Nanobody substitutions against an MmcQ-like protein

The target is an MmcQ-like protein from Bacteroidota, possibly a single domain of it.

Target sequence: MDIESLCDYAGSFKYVEQDFPFGEEVLVFKVGGKIFLLVSLDSYDGFNVKCDPEYALTLRETYSGIQPGYHMNKKHWNTINIHADVTIPLMQELIRHSYELVFQSLTKKVKEALASAG

The site is mostly helical, taking in target Tyr55, Thr58, Glu61 and Thr62 on one stretch and Pro89, Leu90, Gln92, Glu93, Arg96 and His97 on another. Loops contribute Asp52 and Tyr63.

Starting nanobody: QVQLQESGGGLVQAGGSLRLSCAASRSNSRIPDMNWYRQPPGMQRELVATIFFFGGLYYADSVKGRFTISRDRARNTVYLQMNSLKPEDTGVYYCNAIALDRLRGRPASYWGQGTQVTVSS

Predicted structure:
Amino acid sequence: MDIESLCDYAGSFKYVEQDFPFGEEVLVFKVGGKIFLLVSLDSYDGFNVKCDPEYALTLRETYSGIQPGYHMNKKHWNTINIHADVTIPLMQELIRHSYELVFQSLTKKVKEALASAG
Amino acid sequence: QVQLQESGGGLVQAGGSLRLSCAASRSNSRIPDMNWYRQPPGMQRELVATIFFFGGLYYADSVKGRFTISRDRARNTVYLQMNSLKPEDTGVYYCNAIALDRLRGRPASYWGQGTQVTVSS
Repeated sequence: MDIESLCDYAGSFKYVEQDFPFGEEVLVFKVGGKIFLLVSLDSYDGFNVKCDPEYALTLRETYSGIQPGYHMNKKHWNTINIHADVTIPLMQELIRHSYELVFQSLTKKVKEALASAG
Repeated sequence: QVQLQESGGGLVQAGGSLRLSCAASRSNSRIPDMNWYRQPPGMQRELVATIFFFGGLYYADSVKGRFTISRDRARNTVYLQMNSLKPEDTGVYYCNAIALDRLRGRPASYWGQGTQVTVSS
């Protein structure tokens, strides 16, 4: 999954914003002010997504290309290696899953504000 | 150890519909994803659809808008609803799961025996 395809997919969800809060080398995707995807642009070897903690453990056991998140909460974040055993459909599902988790974690007021602005 | 059994195949005219079922044996391991593959006559197996553990869906381009994958967790059964069938949909349809092989400590692929789908023009 090349960087253009990843950005197109991650940006296709509602209310998504891009940002560089950690410098120009790390692109983040946010919804409601919260990050759901991080990508290193210096060396695009993978990306980081939020995941249900039990599903994250199962994924790490099943796929060598899925490891505990780097610099993020390891219980809730995975790093996905784009060069290993993770298929494009699974990469997309893990991005979608992260977006859903983060969106569902938003307060009712934030969700209402997003819907009104949009 | 996962055992998969397909059913629901048959002969149908082009434009018709079929519903395939895949019953999975219960296991101590979580099965993260369930797949449908098909093997056209004289060709390699190809992925048709996936239902992911948290409900995400994938469809091959050739079946988008015509096929629907779904799951009944209470019956441990996955379904493939196939509408607007074409002769090129003819083949053996296989249910597939990837789960941890507890004896070997590594992922393994589990397959059903397949069900024949034949679409006449």

Numbering is sequential along each chain and follows no antibody scheme. All structures and outcomes here are computed, and none has been checked by experiment. Each trial modifies, and is compared with, the best design so far, called the incumbent.

The computed read on trial 1, P32V/Y58W, is a probable gain in affinity. In CDR1, Pro32 rests against target Thr58, whereas valine only grazes target Thr58 and Thr62. In CDR2, tryptophan keeps the old tyrosine's contact with target Pro89, and binder Leu100 newly meets target Glu61. A broader ring may cover the proline better, but neither substitution can be credited alone. Both carry forward.

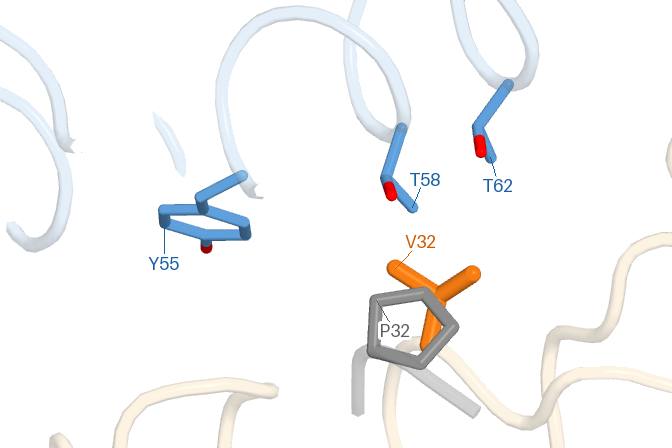
P32V near target Tyr55, Thr58 and Thr62, with the old side chain gray, the new one orange and target residues blue. Here and below, any dashes link polar atoms that lie close in one sampled model; the text counts only contacts that most of the models share.

In trial 2, D33E is predicted to boost binding. Both acids at this CDR1 position hydrogen-bond to target Tyr63, and binder Arg30 now also leans on target Thr58. Glutamate's extra methylene may let it reach the tyrosine with less strain. Glu33 joins the incumbent.

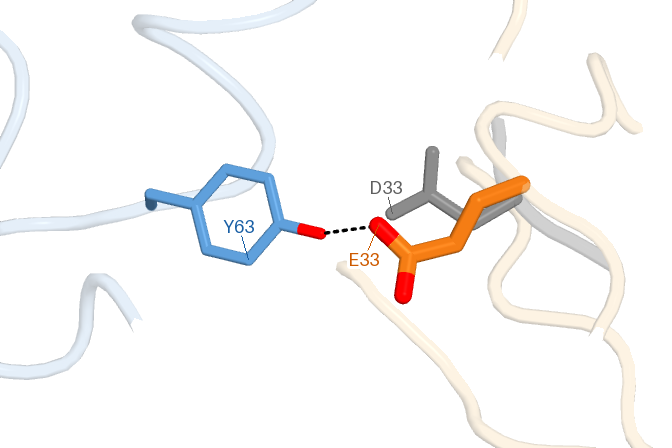
D33E with target Tyr63.

According to the model, G105R in trial 3 leaves binding essentially unaffected. Neither glycine nor arginine at this CDR3 position holds a lasting contact with the target, so the added charge apparently has no partner. The incumbent stands.

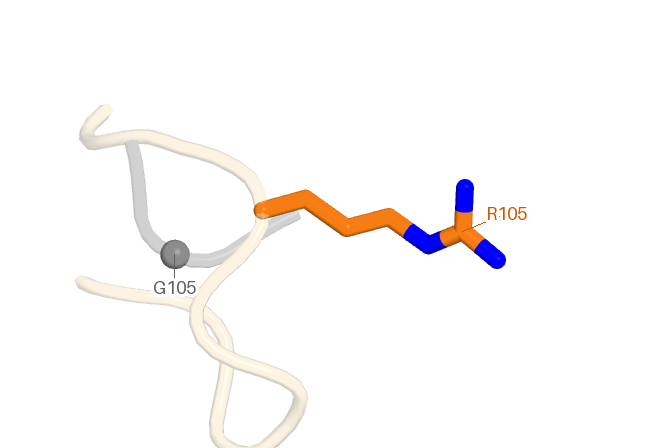
G105R, with no target residue close enough to draw.

Trial 4, V32T, amounts to a predicted setback. The incumbent's Val32 sits against target Thr62, while threonine only brushes Tyr55, Thr58, Thr62 and Tyr63. Replacing a methyl with a hydroxyl probably costs nonpolar contact without earning a hydrogen bond. Valine stays.

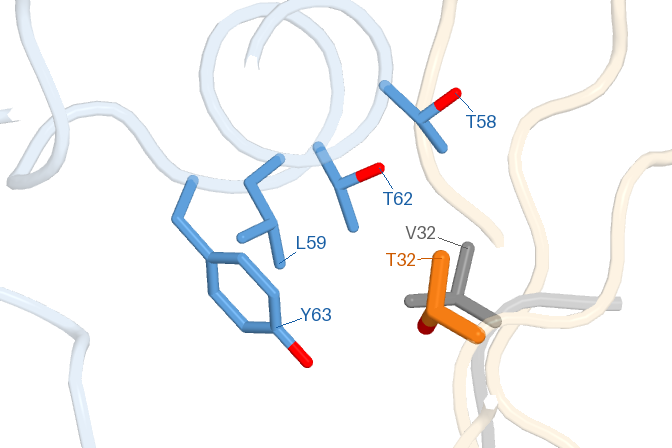
V32T among target Thr58, Leu59, Thr62 and Tyr63.

Following F53Y in trial 5, the nanobody is expected to bind about as tightly as the incumbent. Either ring at this CDR2 position lies against target Tyr55, and the added hydroxyl finds no partner. The substitution is not kept.

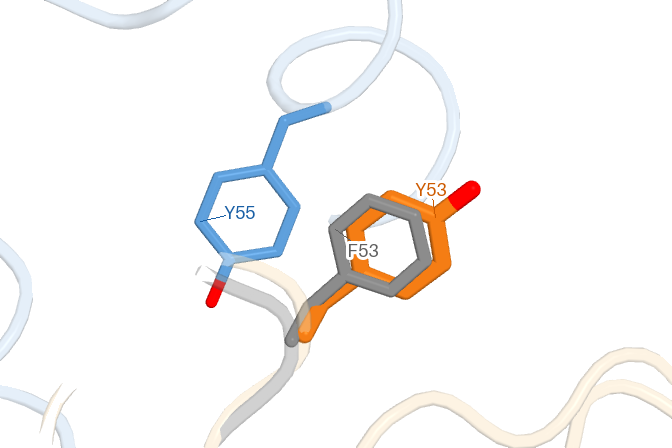
F53Y beside target Tyr55.

The read on trial 6, P107L, is a large predicted loss in affinity. Pro107 in CDR3 rests on target Thr62, and with leucine the model cannot place the nanobody reliably. Proline's ring restricts the backbone and may hold the loop in a shape that fits. Proline stays.

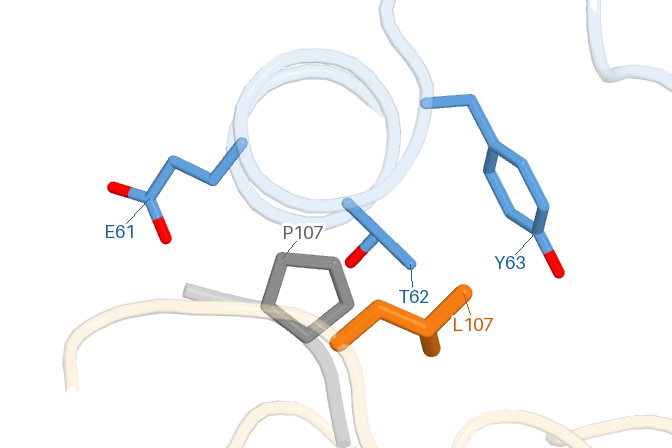
P107L near target Glu61, Thr62 and Tyr63.

In trial 7, F54Y/I98L reduces modelled binding. Tyrosine in CDR2 keeps the phenylalanine's contacts with target Asp52, Tyr55 and His97 and adds a hydrogen bond to Asp52. Leucine in CDR3 settles against target Thr62 and Tyr63, which isoleucine only skims. These added contacts do not explain the loss, and both substitutions are dropped.

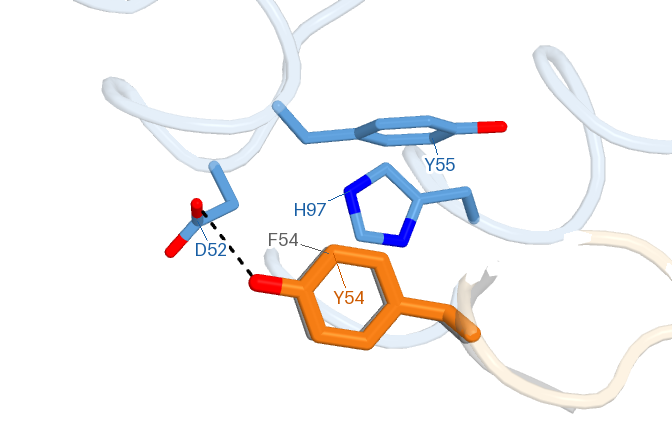
F54Y with target Asp52, Tyr55 and His97.

According to the model, F53L in trial 8 greatly increases binding. Leucine keeps the contact with target Tyr55 and adds one with Thr58. Binder Val32 also comes against target Thr58, and binder Trp58 gains a hydrogen bond to target Gln92, although binder Phe54 leaves target His97. A branched aliphatic side chain seems to fit here better than a flat ring, letting its neighbors settle. This becomes the incumbent.

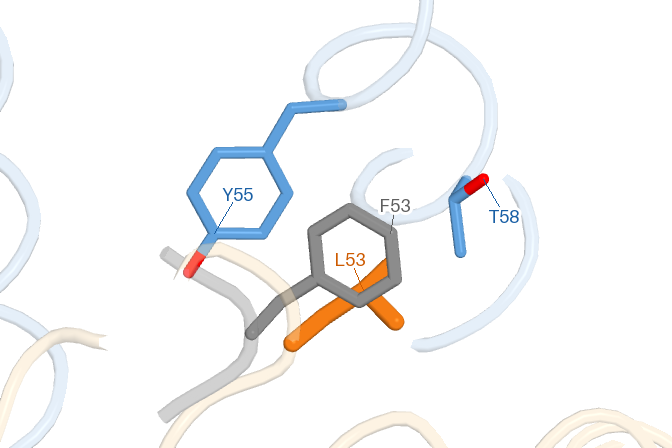
F53L with target Tyr55 and Thr58.

Trial 9, F52M, comes out as a major computed setback. Phe52 in CDR2 covers target Pro89, Leu90 and Glu93, and methionine yields no trustworthy docked structure. The patch probably needs a broad, rigid ring that a flexible chain cannot replace. Phenylalanine stays.

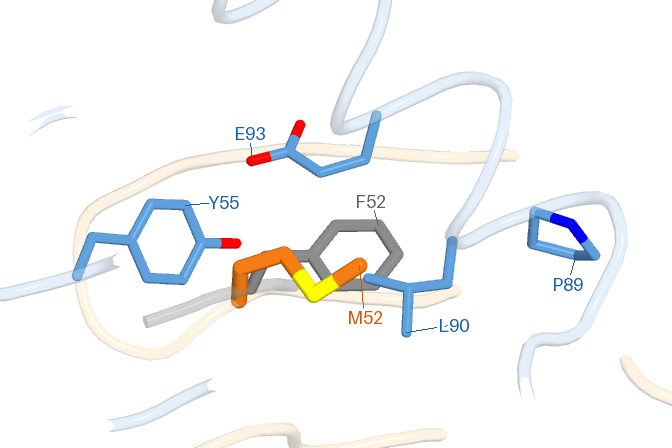
F52M, laid onto the earlier design's pose, with target Tyr55, Pro89, Leu90 and Glu93.

Following S29V/F54P in trial 10, predicted binding is about as tight as the incumbent's. Position 29 in CDR1 has no steady target contact with either side chain. Proline at 54 keeps target Tyr55 but gives up Asp52, and binder Phe52 loses target Pro89. A ring as large as phenylalanine's thus appears dispensable at 54. Neither substitution is kept.

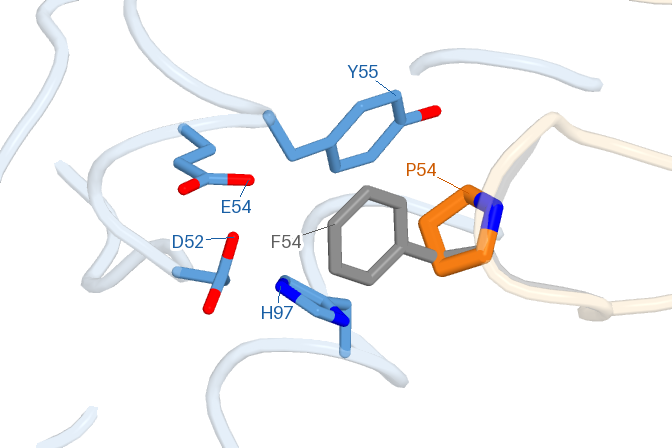
F54P near target Asp52, Glu54, Tyr55 and His97.

The read on trial 11, R30H/P107H, is a steep drop in predicted affinity. Histidine at 30 in CDR1 loses the arginine's hydrogen bond to target Thr58, and binder Val32 also slips off that threonine. His107 touches target Thr62 and Tyr63 and hydrogen-bonds to the Thr62 backbone through both main chain and side chain. Those bonds evidently do not make up for the losses, though the blame cannot be divided. Both are discarded.

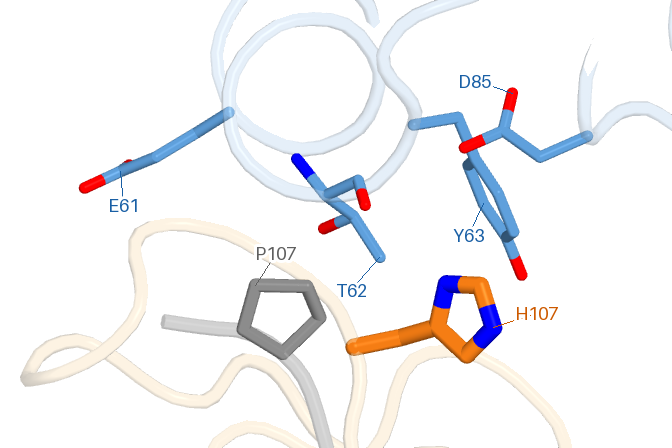
P107H with target Glu61, Thr62, Tyr63 and Asp85.

In trial 12, L53A sharply reduces predicted binding. Alanine still touches target Tyr55 but falls short of Thr58. Binder Val32 loses target Thr58, binder Trp58 loses its bond to target Gln92, and binder Phe54 returns to target His97. This reverses the contact changes of trial 8, suggesting that leucine supports the surrounding arrangement. Leu53 stays.

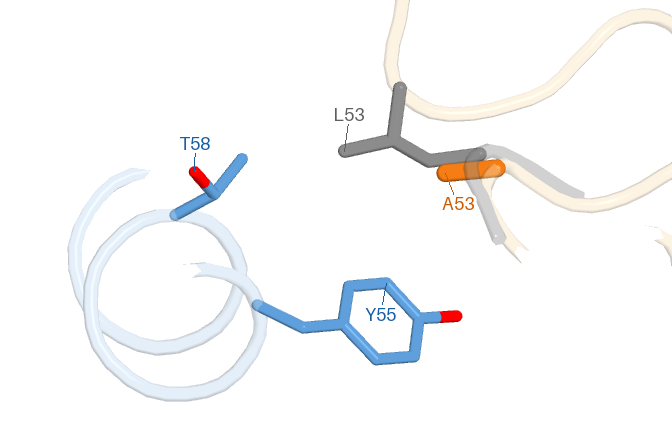
L53A with target Tyr55 and Thr58.

According to the model, S29V alone in trial 13 makes no real difference to binding. Neither side chain engages the target steadily, which also suggests that F54P was roughly neutral in trial 10. Serine remains.

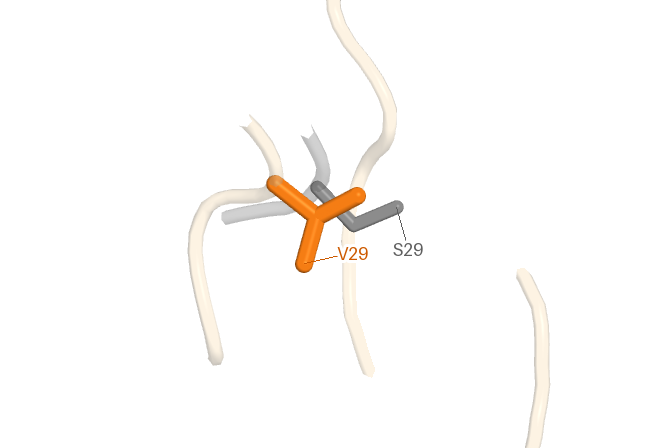
S29V, with no target residue near enough to draw.

Trial 14, L53I, is a predicted setback. Isoleucine retains target Tyr55 but loses Thr58. It matches leucine in size and branches closer to the backbone, so shape probably matters as well as hydrophobicity. The incumbent is unchanged.

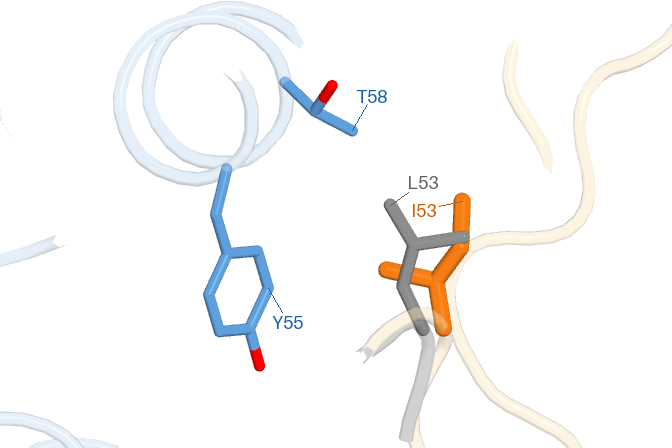
L53I with target Tyr55 and Thr58.

Following G56D/P107S in trial 15, the nanobody is expected to bind far less tightly. Gly56 in CDR2 scarcely reaches target Glu93 and Arg96. Aspartate contacts both, forming a salt bridge with Arg96 but placing its negative charge near Glu93. Ser107 keeps the contact with target Thr62 and hydrogen-bonds to its backbone. Repulsion, loss of the proline or both could be responsible, and neither substitution is kept.

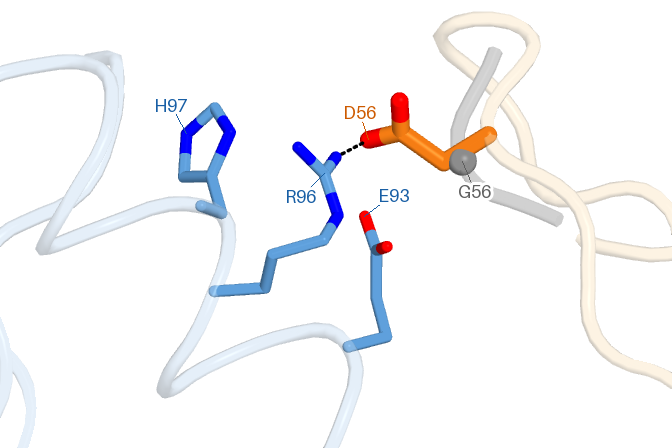
G56D with target Glu93, Arg96 and His97.

The computed read on trial 16, R30K/F54L, is a probable gain in affinity. Lysine preserves the arginine's hydrogen bond to target Thr58 and also lies against that residue. Leucine keeps the phenylalanine's contacts with target Asp52 and Tyr55. The slimmer side chains may fit more closely, but their contributions are not separated. Both enter the incumbent.

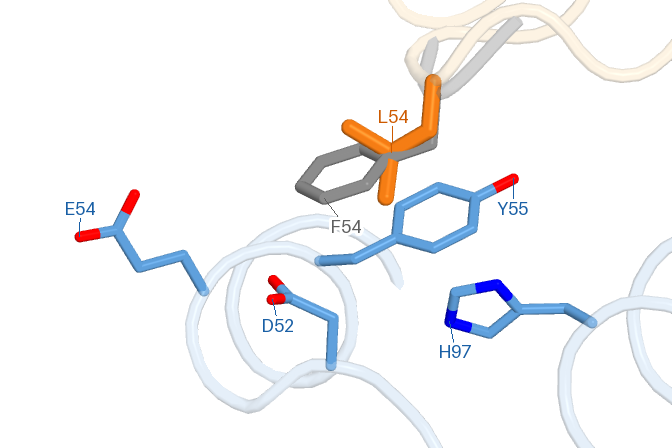
F54L near target Asp52, Glu54, Tyr55 and His97.

In trial 17, L53V reduces modelled binding. Like alanine and isoleucine, valine touches target Tyr55 and misses Thr58, probably for lack of leucine's reach. Leucine stays.

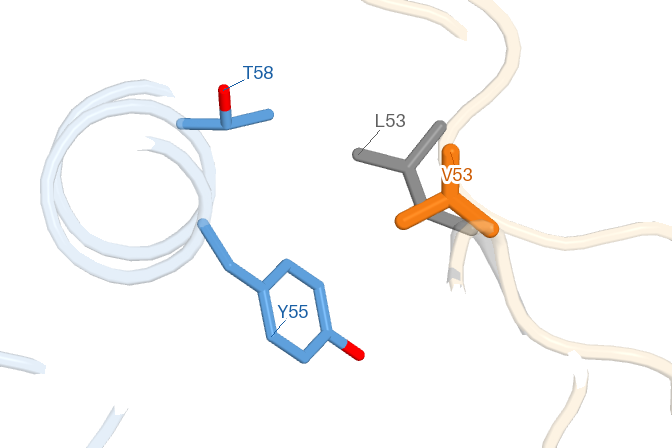
L53V with target Tyr55 and Thr58.

The best design overall comes from trial 16. It carries R30K/P32V/D33E/F53L/F54L/Y58W, has a confidently modelled interface and is predicted to bind far better than the starting nanobody.

Final nanobody: QVQLQESGGGLVQAGGSLRLSCAASRSNSKIVEMNWYRQPPGMQRELVATIFLLGGLWYADSVKGRFTISRDRARNTVYLQMNSLKPEDTGVYYCNAIALDRLRGRPASYWGQGTQVTVSS

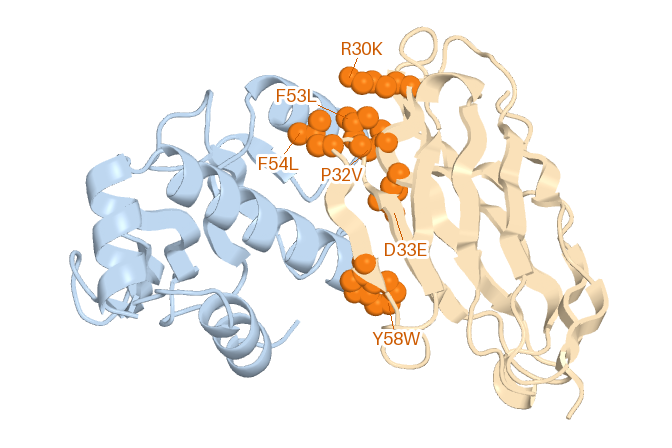
The whole final complex, with the target pale blue, the binder pale orange and side chains that differ from the start as orange spheres.

For this target, the predictions favor a nonpolar CDR2 core. That means phenylalanine at binder position 52 over target Pro89, Leu90 and Glu93, and leucine at 53, the only residue tried there that contacts both target Tyr55 and Thr58. Binder position 54 is more forgiving, with leucine serving against target Asp52 and Tyr55. Binder Trp58 covers target Pro89 and hydrogen-bonds to Gln92.

In CDR1, they favor a long hydrogen-bond donor at 30 for target Thr58, nonpolar valine at 32 against Thr58 and Thr62, and glutamate at 33 for Tyr63. In CDR3, they favor proline at 107 on target Thr62, since every variant lacking it fares much worse. Binder Leu100 and Arg102 meet target Glu61, the latter through a salt bridge, though neither is varied.

The predictions argue against methionine at binder position 52, threonine at 32, and small, beta-branched or aromatic side chains at 53. The substitutions tried at 29 and 105 offer nothing, and an extra hydrogen bond or salt bridge does not by itself mean better predicted binding.